The target was a DsrE family protein from Nitrospirota: MKKVLVLIQDGPFNTIRSSEGFRMTMGLSLADNEVSLLLMGDGVFNLLPLRAETIGQPSIQTYLEYFPKVRVQLYAEAGALADRGVQSLSEGVKRISHQEAFQLVSAAEVVIPFR

The starting design was a 74-residue minibinder: MSEIEIFKEAVKIVAKQLAEAGIDSSEKEYDDETIKEMNLTKEFLIEMILGVKDAIIFAGGDPSEIEELLKEVQ

The site centred on a largely hydrophobic target helix carrying M24, M26, G27, L28 and L30, with the charged R23 alongside. Around it lay the target's A31 and D32 loop, neighbouring strands, and a helical surface bearing Y66, K69 and V70. The binder covered the centre with helices 1 and 3 and reached the edges with helix 2 and its loops. All structures and outcomes here are a structural model's predictions, plausible but never checked by experiment.

## Step 1: Positions 30 and 38

Y30->D/M38->Q greatly reduced predicted binding. The binder's loop residue Y30 had hydrogen-bonded to the target's S29 backbone and rested against V70, while M38 in helix 2 had held target K69. The aspartate made no lasting contact and the glutamine only grazed the surface, suggesting that polar replacements gave up useful packing. The starting sequence remained the working design.

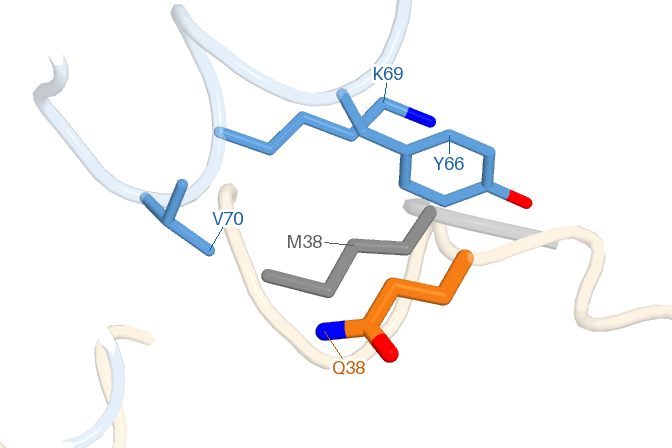
M38->Q is shown near target Y66, K69 and V70, with the old side chain gray, the new one orange and target residues blue. Dashes in these pictures mark polar contacts in a single prediction; the description keeps to bonds found in a majority of the models.

## Step 2: Positions 15 and 34

With A15->M/T34->E, predicted binding was essentially unchanged, and the pair was not kept. Methionine in helix 1 made fuller contact with target A31, while glutamate in helix 2 gave up a faint contact with target K69. Binder D24 also lost its hold on target A31 and D32, so small gains and losses may have cancelled.

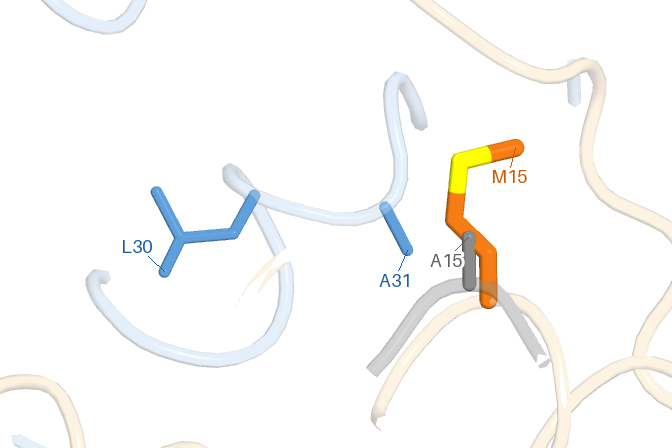
A15->M is shown beside target L30 and A31.

## Step 3: Positions 7 and 54

F7->K/D54->Y sharply reduced predicted binding and was discarded. In helix 1, lysine lost the phenylalanine's hydrophobic contact with target L30. In helix 3, tyrosine lay against target E20 and R23, but replaced the salt bridge to R23 with a hydrogen bond. Either the lost packing or the lost charge pairing could have been responsible.

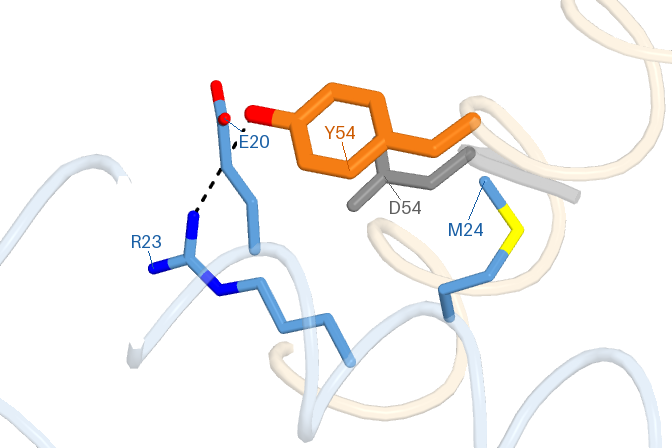
D54->Y is shown with target E20, R23 and M24.

## Step 4: Positions 44 and 51

The helix 3 substitutions F44->Y/G51->P left predicted binding much reduced and were dropped. Binder F44 had touched target M26, T62 and Y66, whereas tyrosine kept only Y66. Proline pressed against target R23 and M26 where glycine had made little contact, but it removes a backbone hydrogen-bond donor and may have distorted the helix.

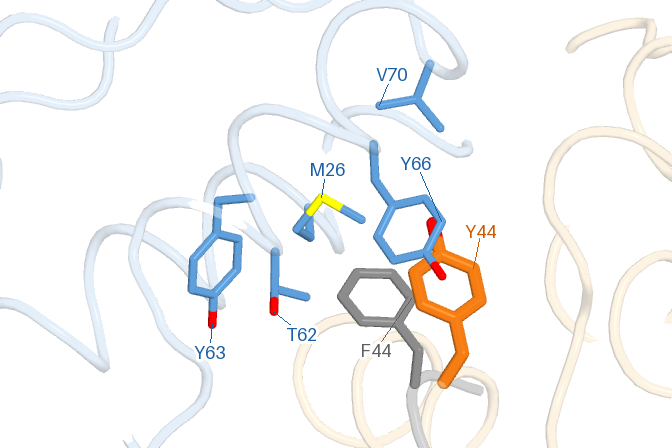
F44->Y is shown among target M26, T62, Y63, Y66 and V70.

## Step 5: Positions 47 and 51

After E47->Q/G51->N, predicted binding was greatly reduced, so the working design stood. In helix 3, E47 had leaned on target P58, and G51 had skimmed target R23, M24 and G27. The variant could not be placed reliably, leaving its contacts unknown. Asparagine may have needed more room than the glycine position offered.

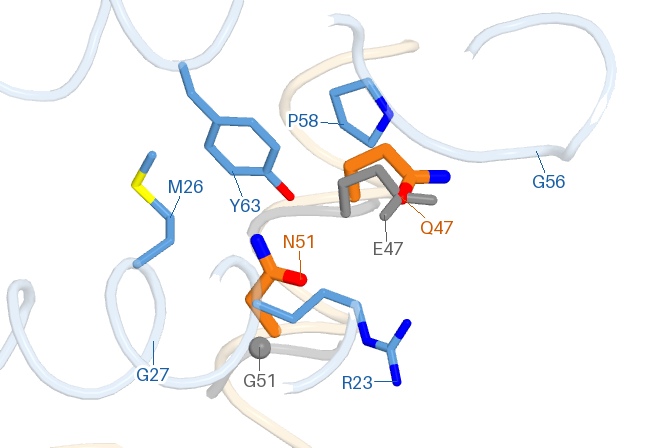
E47->Q/G51->N is shown with target residues including R23, G27, P58 and Y63.

## Step 6: Positions 10 and 30

A10->M/Y30->F improved predicted binding and became the working design. Methionine in helix 1 settled against target L30, which alanine had scarcely reached. The loop phenylalanine gave up the hydrogen bond to target S29, but kept V70 and added L30. Better burial of that leucine was a likely cause, though neither substitution was tested alone. Binder D24 also traded its contacts with target A31 and D32 for a backbone hydrogen bond to M1.

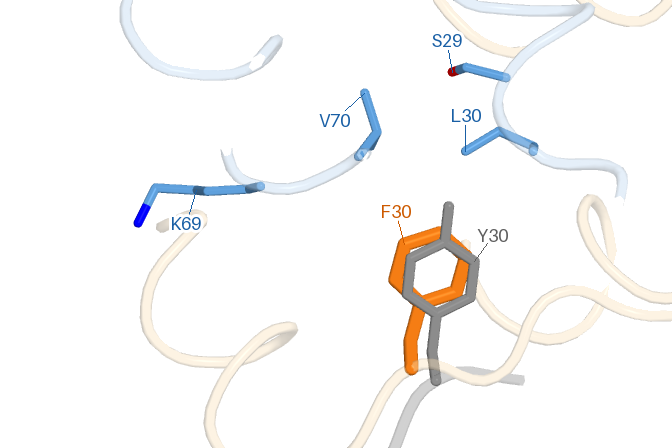
Y30->F is shown near target S29, L30, K69 and V70.

## Step 7: Positions 18 and 40

L18->I/L40->N reduced predicted binding and was set aside. The binder adopted a different pose, in which position 18 of helix 1 met target P58 instead of brushing A31 and N33. The loop asparagine lost leucine's contact with target Y66, possibly removing a hydrophobic anchor for the earlier orientation.

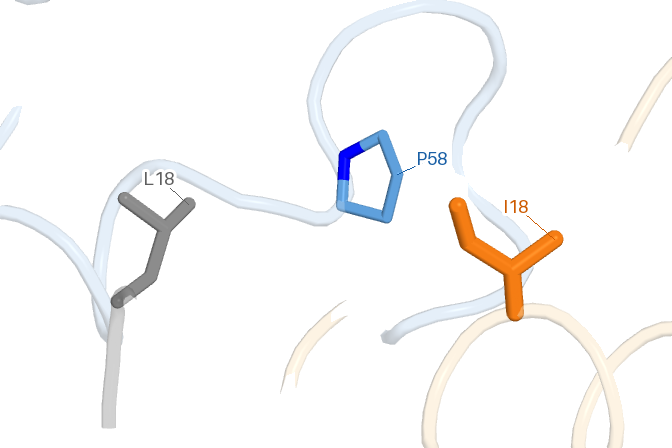
L18->I is shown near target P58, with the old binder laid onto the new pose.

## Step 8: Positions 37 and 40

E37->D/L40->V left predicted binding about the same and was not adopted. Aspartate in helix 2 preserved the backbone hydrogen bond to target K69, and the loop valine still touched target Y66. Set beside step 7, this suggested that position 40 could be shortened if it stayed hydrophobic.

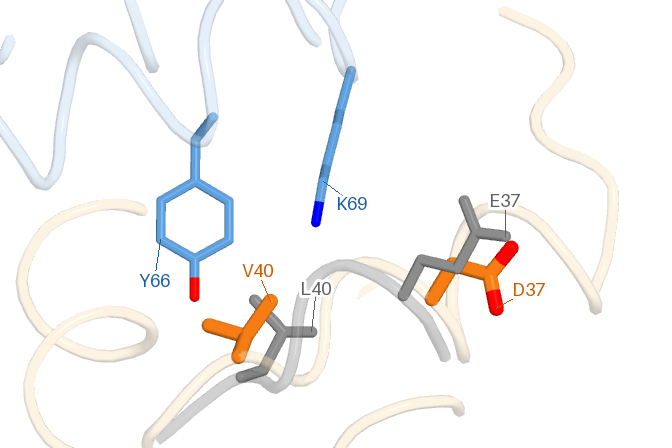
E37->D/L40->V is shown beside target Y66 and K69.

## Step 9: Positions 30 and 48

With F30->R/M48->F, predicted binding was strongly reduced, and both were rejected. Phenylalanine in helix 3 kept methionine's contacts with target M26 and L30 and added V70. The loop arginine, however, only brushed target S29 and L30, where the ring had covered L30 and V70. As in step 1, a charge at position 30 seemed ill suited to this nonpolar patch, although crowding at position 48 was also possible.

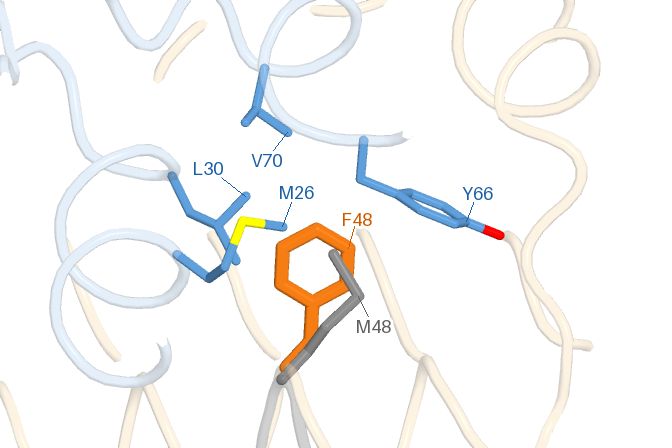
M48->F is shown among target M26, L30, Y66 and V70.

## Step 10: Positions 24 and 55

D24->S/A55->R greatly reduced predicted binding and went no further. The loop serine lost the backbone hydrogen bond to target M1. In helix 3, alanine had sat against target L28, and arginine spread over M24 and G27 as well. That broader contact probably came at the price of placing a bulky, charged group on a hydrophobic surface.

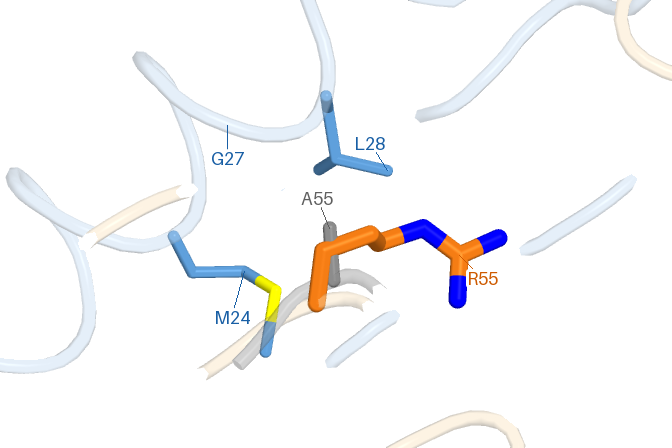
A55->R is shown against target M24, G27 and L28.

## Step 11: Positions 29 and 52

Under E29->V/V52->H, predicted binding was severely reduced, and the working design stayed. The binder's loop residue E29 had only grazed target R71, while V52 in helix 3 had rested on target G27 in the starting complex. No dependable pose emerged, so crowding by the larger, more polar histidine was only a conjecture.

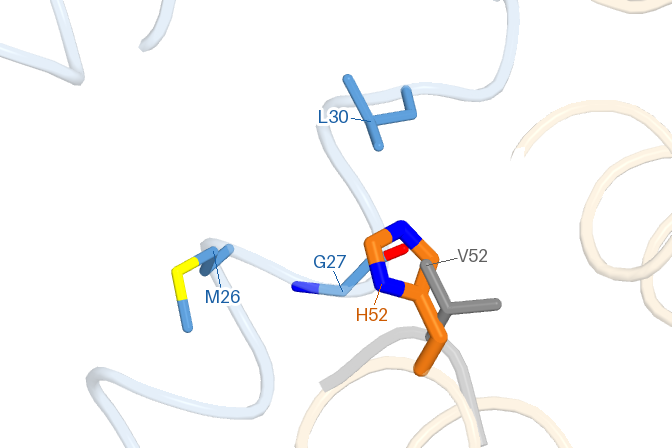
V52->H is shown near target M26, G27 and L30.

## Step 12: Positions 25 and 39

The loop substitutions S25->Q/N39->Q sharply reduced predicted binding and were not retained. Position 25 switched its hydrogen bond from the target's D32 backbone to N33, and position 39 lost its backbone hydrogen bond to target Y66. The bond between binder E47 and target Y63 also disappeared. The longer side chains may have upset closely fitted loops.

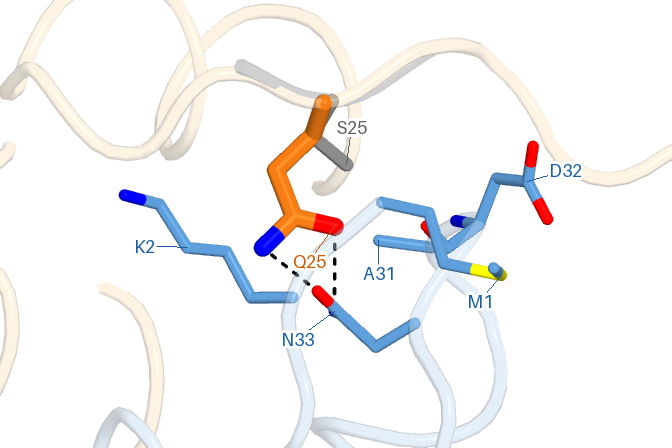
S25->Q is shown with target M1, K2, A31, D32 and N33.

## Step 13: Positions 14 and 44

With V14->L/F44->M, predicted binding was improved, and both entered the working design. Leucine in helix 1 touched target L30 and A31, as valine had. Methionine in helix 3 kept target M26 and Y66 but gave up P58, T62 and Y63. The contacts did not explain the gain, though a slightly larger leucine or a flexible methionine might have fitted more comfortably.

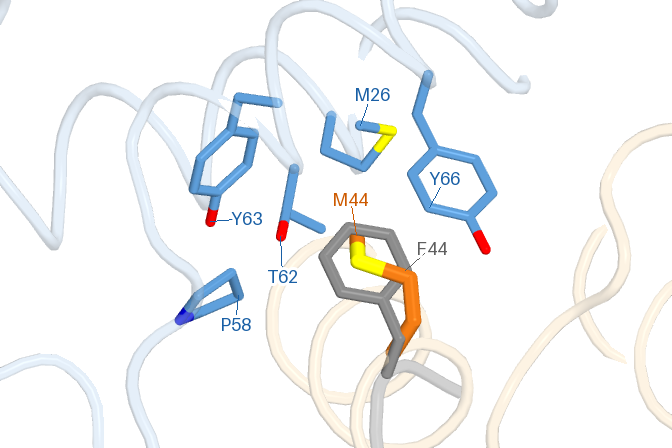
F44->M is shown among target M26, P58, T62, Y63 and Y66.

## Step 14: Positions 9 and 23

E9->K/I23->F improved predicted binding and was carried forward. The loop isoleucine had touched only target K2, whereas phenylalanine also reached L28 and V110, bridging the target's central helix and adjacent strands. This added hydrophobic packing was the likelier cause. Position 9 in helix 1 made no stable contact before or after, but an effect of its charge reversal could not be excluded.

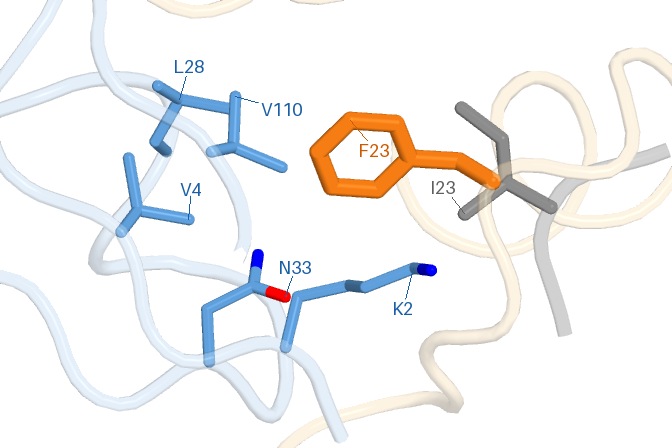
I23->F is shown with target K2, V4, L28, N33 and V110.

## Step 15: Positions 38 and 55

M38->R/A55->D left predicted binding greatly reduced and was abandoned. Binder M38 in helix 2 had lain against target K69 and made backbone hydrogen bonds to Y66 and K69, while A55 in helix 3 had touched target L28. Both nonpolar side chains became charged, a plausible penalty, but the new complex was too uncertain to interpret.

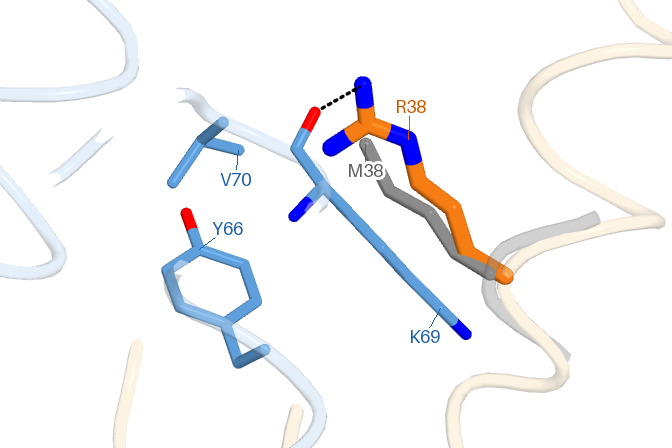
M38->R is shown near target Y66, K69 and V70.

## Step 16: Positions 14 and 38

After L14->W/M38->I, predicted binding was much reduced, and neither was kept. Tryptophan in helix 1 added contact with target L28 and a hydrogen bond to the G27 backbone, but binder F23 lost target L28 and V110. The two rings may have competed for space. Isoleucine in helix 2 touched target Y66 and K69 without the earlier backbone hydrogen bonds.

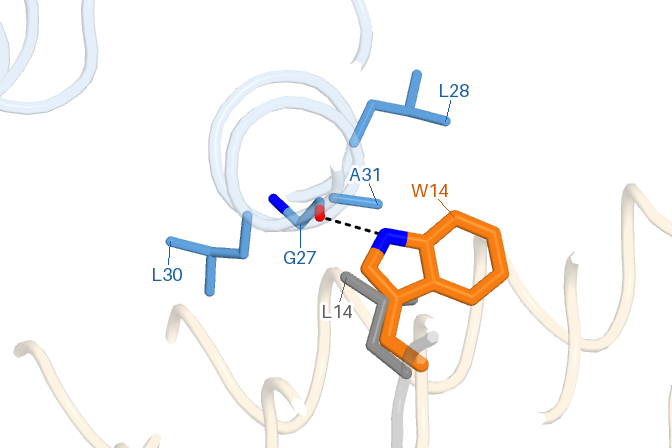
L14->W is shown beside target G27, L28, L30 and A31.

## Step 17: Positions 37 and 55

E37->R/A55->D strongly reduced predicted binding and was discarded. Arginine in helix 2 lost only a marginal contact with target K69. Aspartate in helix 3 lay against target M24, G27 and L28 and hydrogen-bonded to the L28 backbone, probably too little compensation for burying a charge. Binder F23 again lost target L28 and V110.

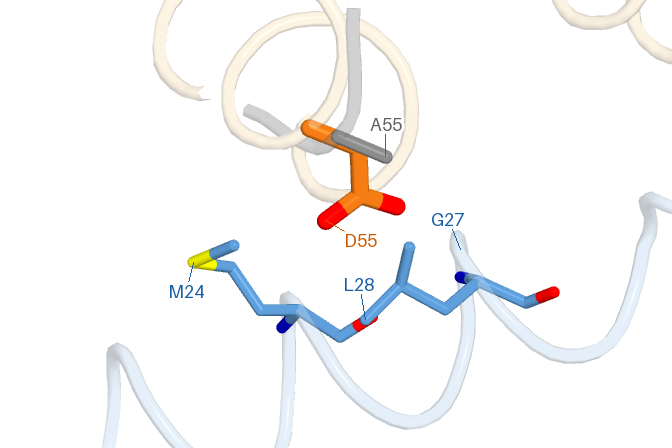
A55->D is shown against target M24, G27 and L28.

## Step 18: Positions 25 and 50

With S25->F/L50->K, predicted binding was heavily reduced, so the pair was dropped. The loop phenylalanine lay on target A31, which serine had only brushed, but nearby binder F23 lost target L28 and V110. Lysine in helix 3 kept leucine's contact with target R23 while bringing like charges together. Loop displacement and repulsion were both plausible causes.

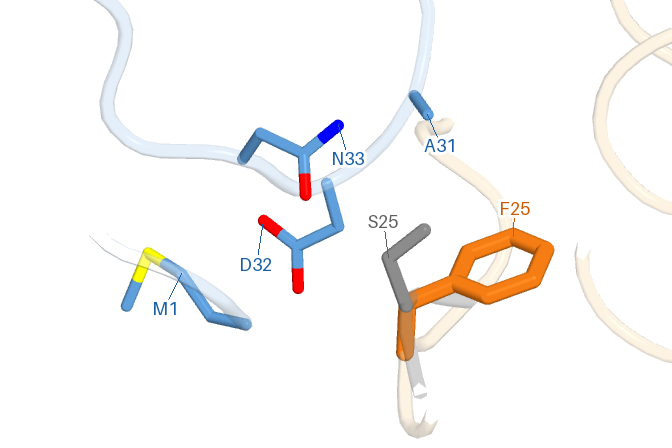
S25->F is shown with target M1, A31, D32 and N33.

## Step 19: Positions 51 and 54

G51->L/D54->N, both in helix 3, greatly reduced predicted binding and was rejected. Leucine pressed on target R23 and M26 where glycine had made only light contact, and asparagine loosened the contact with target M24. Binder M10 lost target L30, and binder M38 and N39 each lost a backbone hydrogen bond. Bulk at position 51 may have wedged the surfaces apart.

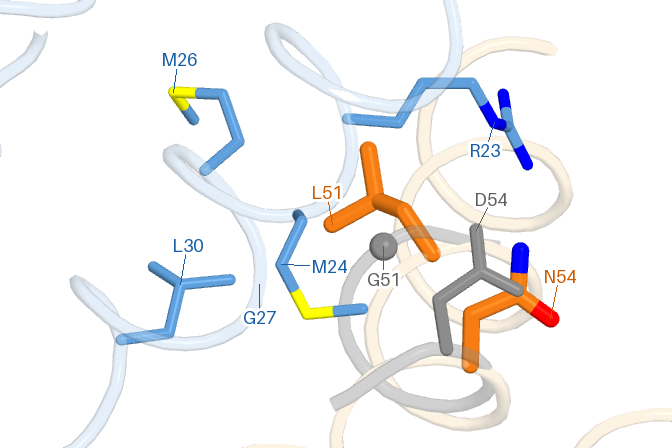
G51->L/D54->N is shown with target R23, M24, M26, G27 and L30.

## The resulting design and the target's preferences

The best design came from step 14 and carried E9->K/A10->M/V14->L/I23->F/Y30->F/F44->M, with predicted binding greatly improved over the start.

Its sequence was: MSEIEIFKKMVKILAKQLAEAGFDSSEKEFDDETIKEMNLTKEMLIEMILGVKDAIIFAGGDPSEIEELLKEVQ

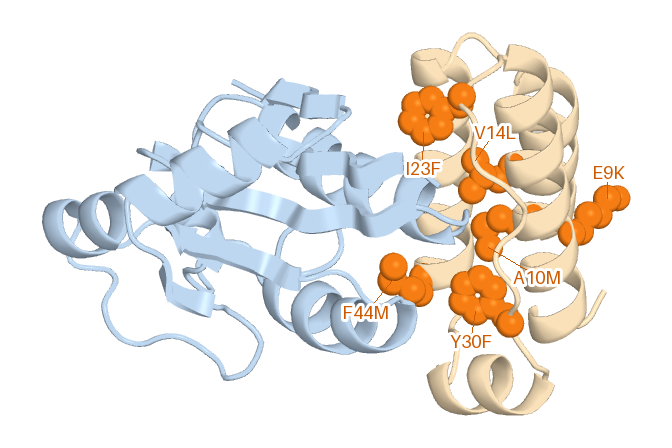
The whole final complex is shown with the target pale blue, the binder pale orange and side chains that differ from the start as orange spheres.

Because substitutions came in pairs, preferences at single positions were inferences. The predictions favored a hydrophobic cluster around target L30, built from binder F7, M10, L14 and M48, with phenylalanine rather than a charged residue at position 30. They also favored an aromatic ring at binder position 23, reaching target L28 and V110. Binder F58 covered target M24, V110 and I112, while methionine at binder position 44 and leucine or valine at 40 suited target Y66.

At the edges, the favored design kept hydrogen bonds from binder D24, S26 and K28 to target M1, D32, S29 and V70, from binder M38 and N39 to target Y66 and K69, and from binder E47 to target Y63. Along helix 3, the predictions favored keeping G51 and A55 small, since every variant that replaced either fared far worse.

They argued against charges at binder positions 7, 30, 50 and 55, tryptophan at 14, larger residues at 25, and replacing M38 or D54. Extra contacts from a large side chain often came with losses elsewhere, so the predictions favored adding hydrophobic surface only where the interface appeared to have room for it.